Client: A tryptophan sits on a strand of my target, beside a loop and a valine-rich strand. The protein is DprA-like DNA processing chain A from Microbacteriaceae, possibly just one domain of it.

The target sequence: MSVRVLITGSREIKQRSTVAAAITQTWVDFGRQPLTVIHGNARGADKLAGQVARDNRGRATEEIHPAIWQPEGPNGPTDKLAGFTRNQKMVDLGADICLAFLKEGERNSGTRDCIRRAMKAGINVFETWEAADHVVVARNGATR

My starting minibinder, 89 residues long: MSRLSNGVDLAFLIRFKLKGKLVFFGVYYNPEKKEYVLPFEYSEEELEKAIEILERFLRRNEKYLPKSMVGQVREAIRFLKRVLRRLRR

This is the structural model for those sequences.
Amino acid sequence: MSVRVLITGSREIKQRSTVAAAITQTWVDFGRQPLTVIHGNARGADKLAGQVARDNRGRATEEIHPAIWQPEGPNGPTDKLAGFTRNQKMVDLGADICLAFLKEGERNSGTRDCIRRAMKAGINVFETWEAADHVVVARNGATR
Amino acid sequence: MSRLSNGVDLAFLIRFKLKGKLVFFGVYYNPEKKEYVLPFEYSEEELEKAIEILERFLRRNEKYLPKSMVGQVREAIRFLKRVLRRLRR
């Protein structure tokens, strides 16, 4: 019954209010149904989304999928593809919408990878672009 | 990004401060008429700032955006500039 909201975003996202506004607007847009906030617990957008969910426990829960960078333990080799693998797993589990948080003027490579995977799976993506003095929100996949 | 009761969809939302006040500037799209609309009134200064932000957004991010989104932002800027010209008459 929960609306599944996939979070992806830059580790450089700083403004909690930006993340909170996007999650709140999603809640309104989906008829104020409870949300499952799905994220990877990475620094930046993921951590902020988790905070928003925990501060709204009556309306939101978390589903957390951390990347496993060292699958053989702390003394083993780093899996350089762990972030991409985790992104694909989250997309494969399904979501009703993806909220992507990007830093203006930066590559945002991991976030763009997740966006591409979500779009390929038919998940609508709303992009929020953070700058120091403004925010731009754009619908990706808004076909006319 | 809600649909308004008259059937137009939010295409871009721009949030910024102007003279200490937070502005929410929404550019909407009418899918039946296939044109952008501004269903809310904005001052000339707010409109100028929104245009400035969208132009900067393109300059800084164009190489990272899909071609379709670049086109949509350009069309939105052109639309906003037409609105501004009408206000200045």
């Amino acid at each position: 019954m929960s609306v599944r909201v996939l979070i992806t975003g830059s580790r450089e996202i700083k403004q909690r209010s930006t993340v909170a506004a996007a999650i709140t607007q999603t809640w309104v847009d989906f008829g104020r149904q409870p949300l499952t906030v799905i994220h990877g617990n990475a620094r930046g957008a993921d951590k902020l989304a988790g905070q928003v969910a925990r501060d709204n426990r009556g309306r939101a829960t978390e589903e957390i999928h951390p990347a496993i960078w060292q699958p053989e333990g702390p003394n083993g080799p780093t899996d350089k593809l762990a972030g991409f693998t985790r992104n694909q797993k989250m997309v494969d589990l399904g979501a009703d919408i993806c909220l992507a948080f990007l830093k203006e003027g930066e590559r945002n490579s991991g976030t763009r990878d997740c966006i591409r995977r979500a779009m390929k799976a038919g998940i609508n993506v709303f992009e929020t672009w953070e700058a120091a003095d403004h925010v731009v929100v754009a619908r990706n996949g808004a076909t006319r | 990004m809600s649909r308004l009761s008259n059937g137009v969809d939010l295409a871009f939302l721009i949030r910024f401060k102007l003279k200490g006040k937070l502005v929410f500037f929404g550019v909407y799209y009418n899918p039946e008429k296939k044109e952008y609309v501004l269903p809310f009134e904005y001052s000339e200064e707010e409109l100028e700032k929104a245009i400035e932000i969208l132009e900067r957004f393109l300059r800084r991010n164009e190489k990272y955006l899909p071609k379709s989104m670049v086109g949509q932002v350009r069309e939105a800027i052109r639309f906003l500039k037409r609105v501004l010209r009408r206000l200045r008459r």

Consultant: That is target Trp129, contacted by binder Phe57, Asn61 and Leu65. The binder's first strand also pairs with target Val135 and Val137. Every structure and binding outcome here comes from computation, with nothing measured.

Client: My mutations are all in the binder. Take phenylalanine in place of Leu13, tyrosine in place of Asn61 and glutamine in place of Tyr64. Leu13 pairs with target Val137; the other two meet the target loop around Gly105.

Consultant: A large predicted loss, with no reliable bound arrangement. Tyrosine may crowd position 61, but any of the three could be responsible.

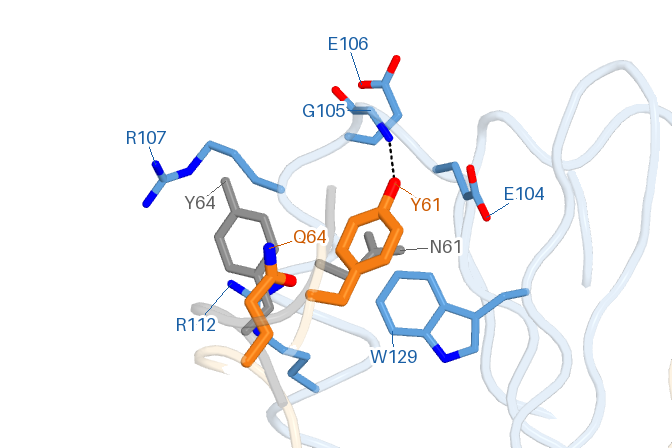
Tyrosine in place of Asn61 and glutamine in place of Tyr64, with old side chains gray, new ones orange, and target residues, including Gly105 and Trp129, blue. Each close-up shows one of several predicted models, with close polar atoms joined by dashes; some don't hold up in repeat predictions, and the text doesn't count them.

Client: What about glutamine in place of Ile14, valine in place of Ile53 and threonine in place of Gln72? On the target, Ile14 grazes Val135 and Val136, Ile53 rests against His134, and Gln72 hydrogen-bonds to Arg144.

Consultant: Predicted binding is much weaker, and the binder's placement is uncertain. A polar residue at 14 may unsettle the pairing strand.

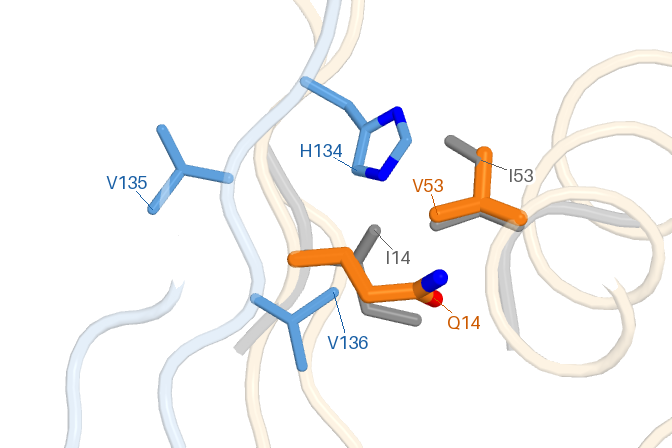
Valine in place of Ile53 and glutamine in place of Ile14, overlaid on the earlier pose near target His134 to Val136.

Client: And glycine in place of Ser2, lysine in place of Arg15 and arginine in place of Tyr36? Arg15 pairs with and leans on target Val135; the others touch the target lightly.

Consultant: That is expected to hurt. Lys15 keeps the backbone hydrogen bond but loses the packing, and Arg36 has no lasting contact. Positive charge alone may not replace arginine at 15.

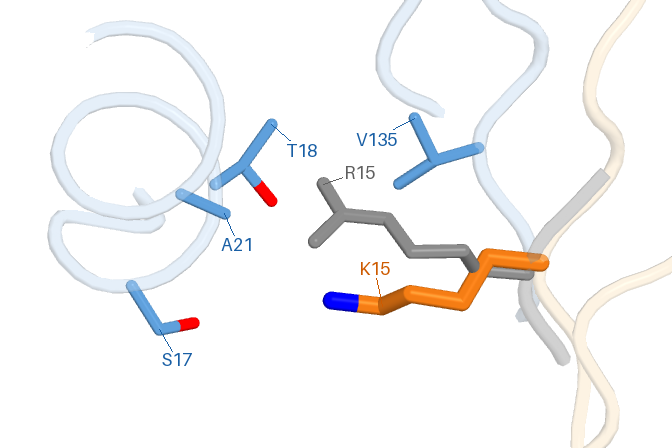
Lysine in place of Arg15, near target Thr18 and Val135.

Client: Suppose glutamate in place of Ile14, beside target Val136, and leucine in place of Tyr64, which lies along target Gly105 to Arg107 and Arg112.

Consultant: By the model, it is far less likely to bind. No convincing complex forms, perhaps because a charge beside valines is costly.

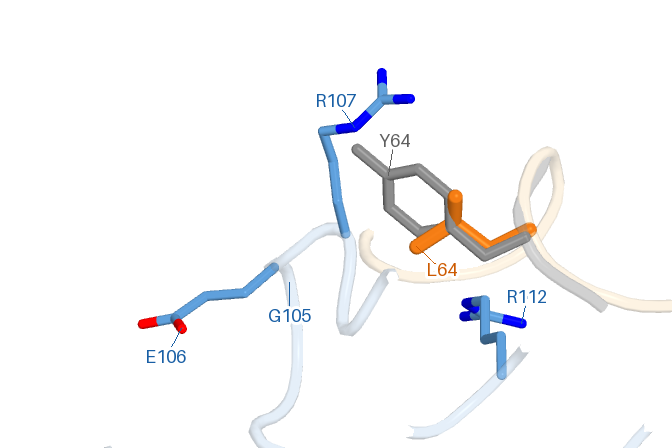
Leucine in place of Tyr64, overlaid on the earlier pose near target Gly105 to Arg107.

Client: How about lysine in place of Ile14, by those same valines, with tryptophan in place of Tyr29, which brushes target Arg144?

Consultant: The predicted loss is large, with no dependable pose. Ile14 hardly meets the target, so it may instead support the binder's fold.

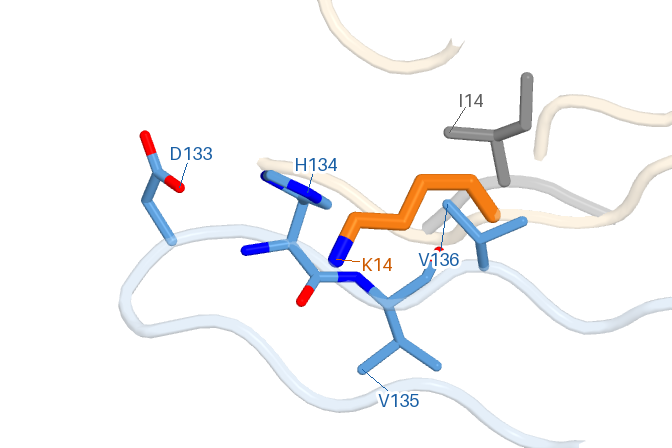
Lysine in place of Ile14, overlaid on the earlier pose near target Asp133 to Val136.

Client: Consider isoleucine in place of Leu10, glycine in place of Phe16 and proline in place of Phe57. The first two skim the target; Phe57 sits against its Glu104, Trp129 and Val136.

Consultant: This is predicted to impair binding severely, leaving no trustworthy contacts. Proline probably disrupts the helix while removing an aromatic face, and glycine may loosen the strand.

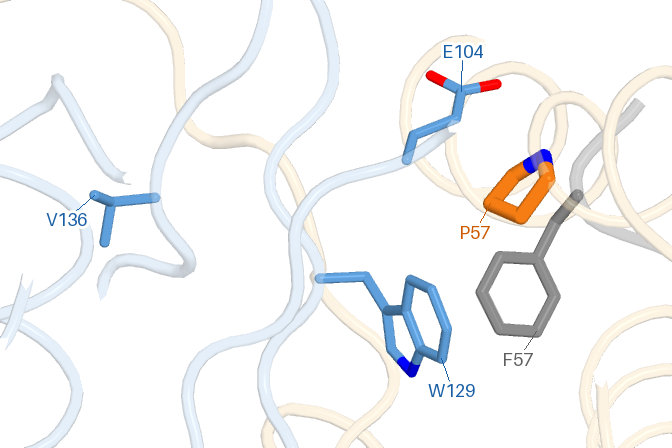
Proline in place of Phe57, near target Glu104, Trp129 and Val136.

Client: What of alanine in place of Ser2, methionine in place of Ile53 and phenylalanine in place of Leu54? Ile53 contacts target His134, while Ser2 grazes target Asp29 and Leu54 target Val136.

Consultant: Predicted binding is far weaker. Met53 still meets His134, but binder Tyr64 stops packing against target Arg112. Extra bulk may shift the helix.

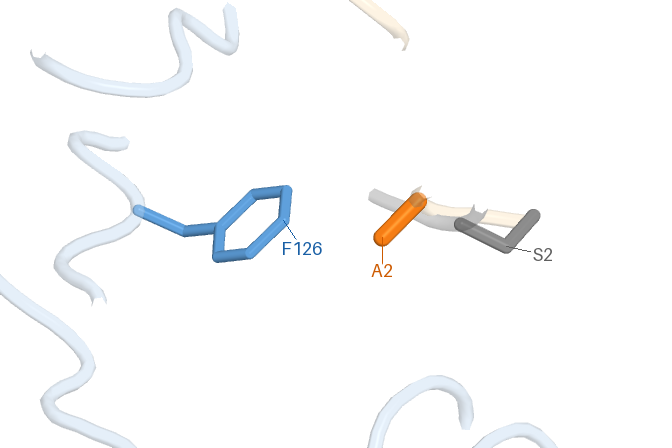
Alanine in place of Ser2 near target Phe126, with the old binder overlaid on the new pose.

Client: Then phenylalanine in place of Ile53, by target His134, and leucine in place of Phe57, by target Glu104, Trp129 and Val136?

Consultant: A predicted loss. Phe53 adds target Asp133, but Leu57 retains only Trp129. Leucine seems too small to span the ring's three partners.

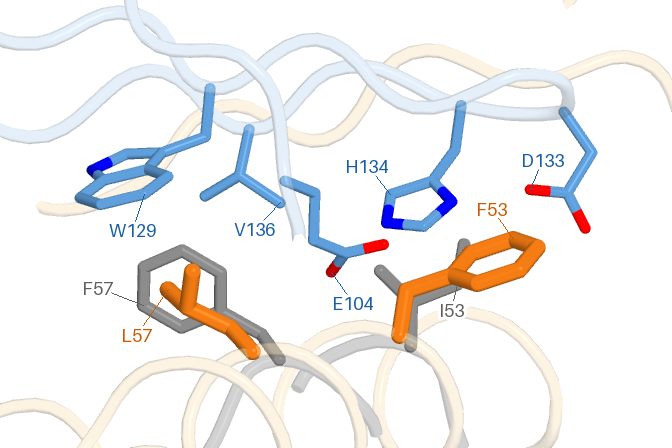
Leucine in place of Phe57 and phenylalanine in place of Ile53, near target Trp129 and His134.

Client: What if alanine in place of Ser2, near target Asp29, accompanies lysine in place of Arg15, on target Val135?

Consultant: It is expected to hurt badly. Ala2 gains contacts with target Asp29 and Phe126, while Lys15 loses its Val135 packing. The contacts don't explain so large a drop.

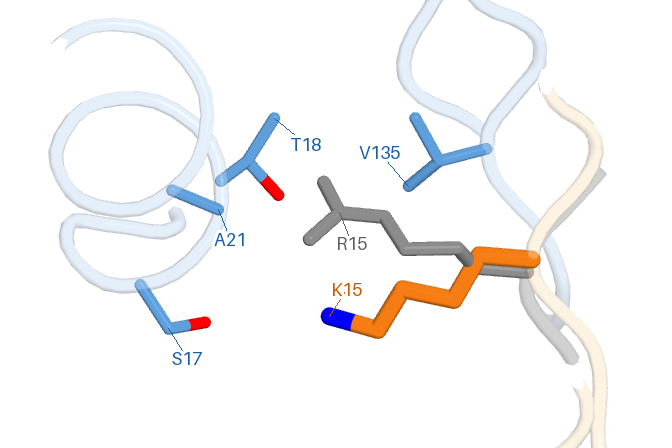
Lysine in place of Arg15, beside target Ala21 and Val135.

Client: And phenylalanine in place of Ile14, near target Val136, with aspartate in place of Tyr64, on the target loop?

Consultant: The model makes binding much less likely and gives no clear placement. Aspartate may be repelled by target Glu106, or phenylalanine may not fit at 14.

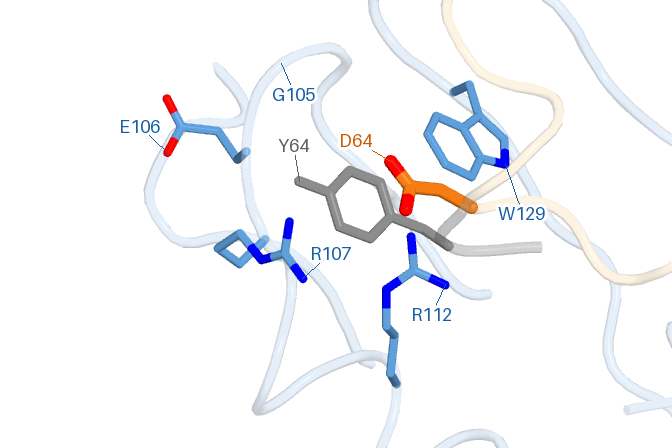
Aspartate in place of Tyr64, near target Glu106, Arg107 and Arg112.

Client: Take asparagine in place of Arg15, on target Val135, and leucine in place of Tyr64, on that loop.

Consultant: That brings a large predicted loss. Asn15 keeps only the backbone bond, and Leu64 just grazes target Glu106 and Arg112. Both replacements probably cover too little surface.

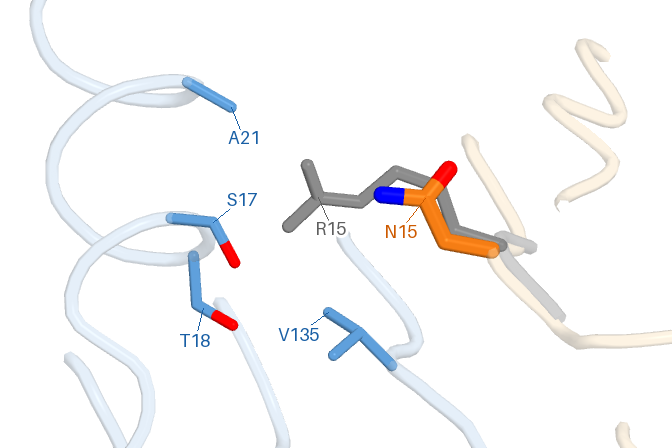
Asparagine in place of Arg15, near target Ser17 and Val135.

Client: How about valine in place of Phe12, tryptophan in place of Tyr29 and serine in place of Arg60? On the target, Phe12 covers Ala138, Tyr29 brushes Arg144, and Arg60 hydrogen-bonds to the Glu104 backbone.

Consultant: Predicted binding weakens sharply. Val12 no longer reaches Ala138, Trp29 has no stable contact, and Ser60 touches Glu104 without the bond. Shortening 12 and 60 is a plausible cause.

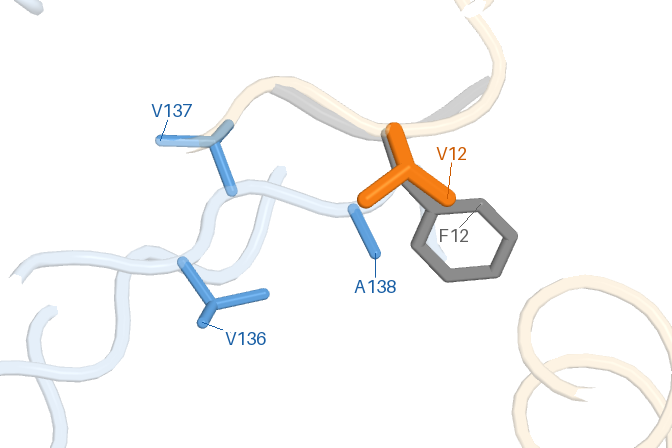
Valine in place of Phe12, near target Val136 to Ala138.

Client: What about aspartate in place of Lys19 and serine in place of Asn61? Lys19 has no regular target partner; Asn61 touches target Glu104 and Trp129 and hydrogen-bonds to the Gly105 backbone.

Consultant: This is predicted to improve binding, and both mutations carry forward as the current lead. Ser61 keeps the Gly105 bond without the packing, and Asp19 stays off the target. A smaller donor may fit better, though the charge reversal could contribute.

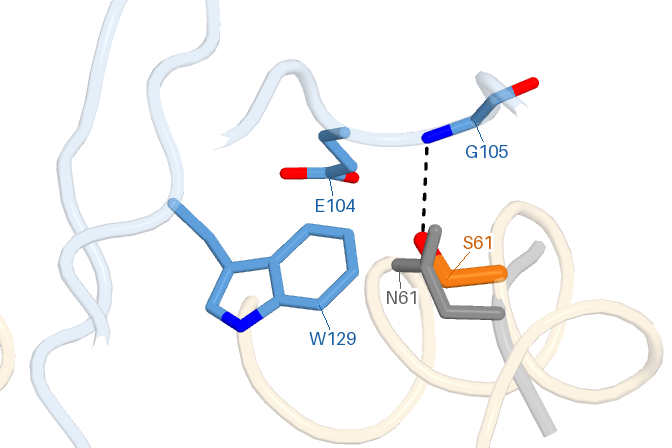
Serine in place of Asn61, near target Glu104, Gly105 and Trp129.

Client: On that lead, consider lysine in place of Arg15, on target Val135, and histidine in place of Tyr64, along target Gly105 to Arg107.

Consultant: The pair is expected to hurt greatly. Lys15 keeps both Val135 contacts here; His64 loses Gly105 but bonds through its backbone to target Arg112. The loop may prefer the larger ring.

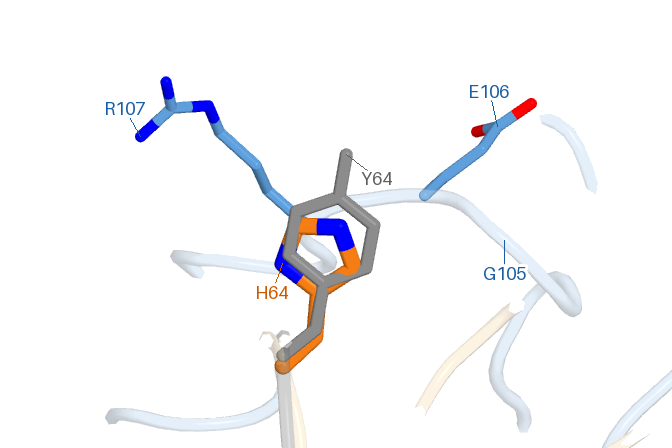
Histidine in place of Tyr64, near target Gly105 to Arg107.

Client: And phenylalanine in place of Tyr29, alanine in place of Ile53 and asparagine in place of Ser61? Tyr29 now lacks a target partner, Ile53 meets target His134, and Ser61 bonds to target Gly105.

Consultant: Predicted binding is much weaker than the current lead's. Asn61 regains its earlier packing, but Ala53 loses His134. Losing that contact and undoing the serine may both matter.

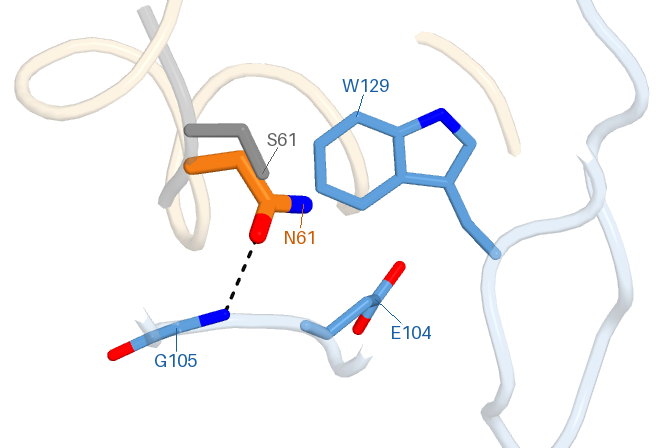
Asparagine in place of Ser61, near target Gly105 and Trp129.

Client: Suppose lysine in place of Arg3 and tryptophan in place of Tyr29, where neither old residue consistently touches the target.

Consultant: Predicted binding is essentially unchanged, so the current lead stays. Neither new residue holds a contact, suggesting that earlier variants with Trp29 suffered from their other mutations.

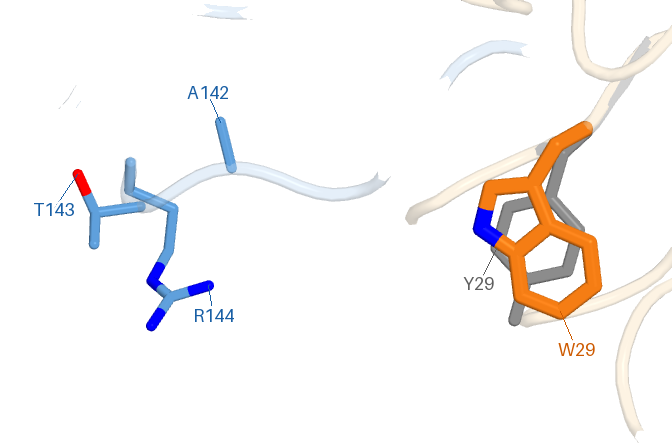
Tryptophan in place of Tyr29, near target Ala142 to Arg144.

Client: What of valine in place of Ile53, against target His134, and alanine in place of Ser61, bonded to target Gly105?

Consultant: That variant is less likely to bind, by the model. Val53 keeps His134, while Ala61 meets target Trp129 but loses the Gly105 bond. The missing hydroxyl may be the cost.

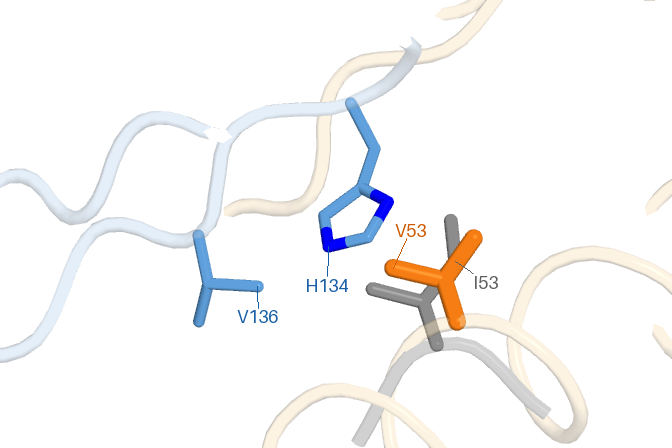
Valine in place of Ile53, near target His134 and Val136.

Client: Then methionine in place of Ile53, on target His134, with lysine in place of Arg60, which touches target Glu104 and bonds to its backbone?

Consultant: It is predicted to impair binding. Both keep their packing, but Lys60 lacks the hydrogen bond. That, or methionine's flexibility, may account for it.

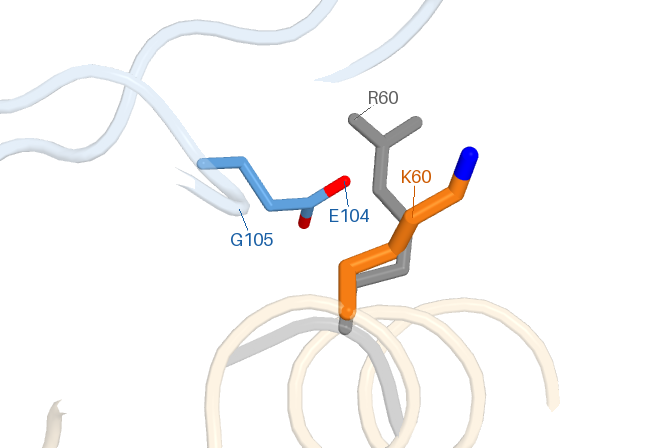
Lysine in place of Arg60, near target Glu104 and Gly105.

Client: How about lysine in place of Arg3, methionine in place of Leu65 and aspartate in place of Gln72? Leu65 rests on target Trp129; the others have no persistent target contact in the current lead.

Consultant: A predicted gain, and all three are kept. Asp72 forms a salt bridge with target Arg144, Met65 stays on Trp129, now joined by binder Ser61, and Lys3 remains free. The charge pair and better tryptophan coverage are likely contributors, though neither is isolated.

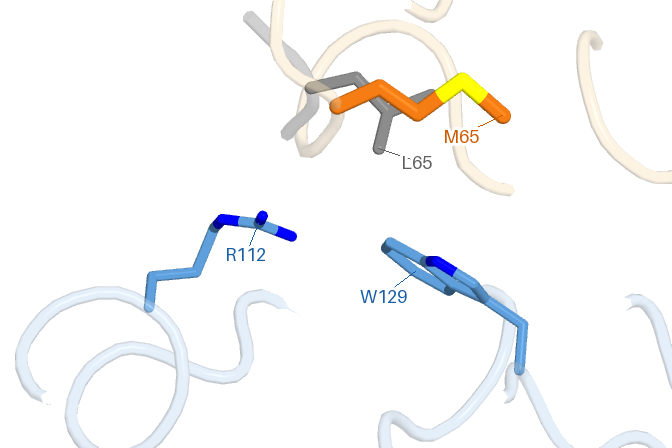
Methionine in place of Leu65, near target Arg112 and Trp129.

Client: Which design comes out best overall?

Consultant: That one, with stronger predicted binding than the start. It carries Lys3, Asp19, Ser61, Met65 and Asp72.

Its sequence: MSKLSNGVDLAFLIRFKLDGKLVFFGVYYNPEKKEYVLPFEYSEEELEKAIEILERFLRRSEKYMPKSMVGDVREAIRFLKRVLRRLRR

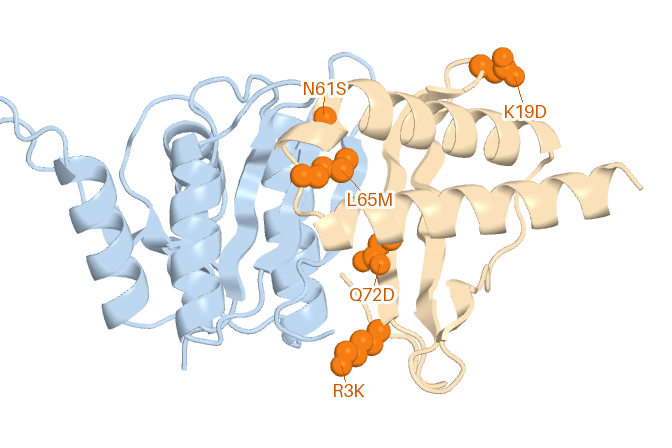
The final complex, target pale blue and binder pale orange, with side chains that differ from the start as orange spheres.

Client: So what does this target want from a binder?

Consultant: The predictions favor a strand that pairs with target Val135 and Val137 through binder Arg15 and Leu13, with Phe12 covering target Ala138. On the first helix they favor branched, nonpolar Ile53 against target His134, aromatic Phe57 against target Trp129, long Arg60 by target Glu104, a small donor such as Ser61 for target Gly105, and Tyr64's broad ring along the target loop. Beyond it, they favor a hydrophobic residue at binder 65 on the tryptophan, and an acid at 72 facing target Arg144.

They disfavor polar or charged residues at binder 14, proline in the helix, and smaller side chains at 12, 15, 53, 57, 60 or 64. Since the mutations always come in groups, each preference for a single position remains an inference.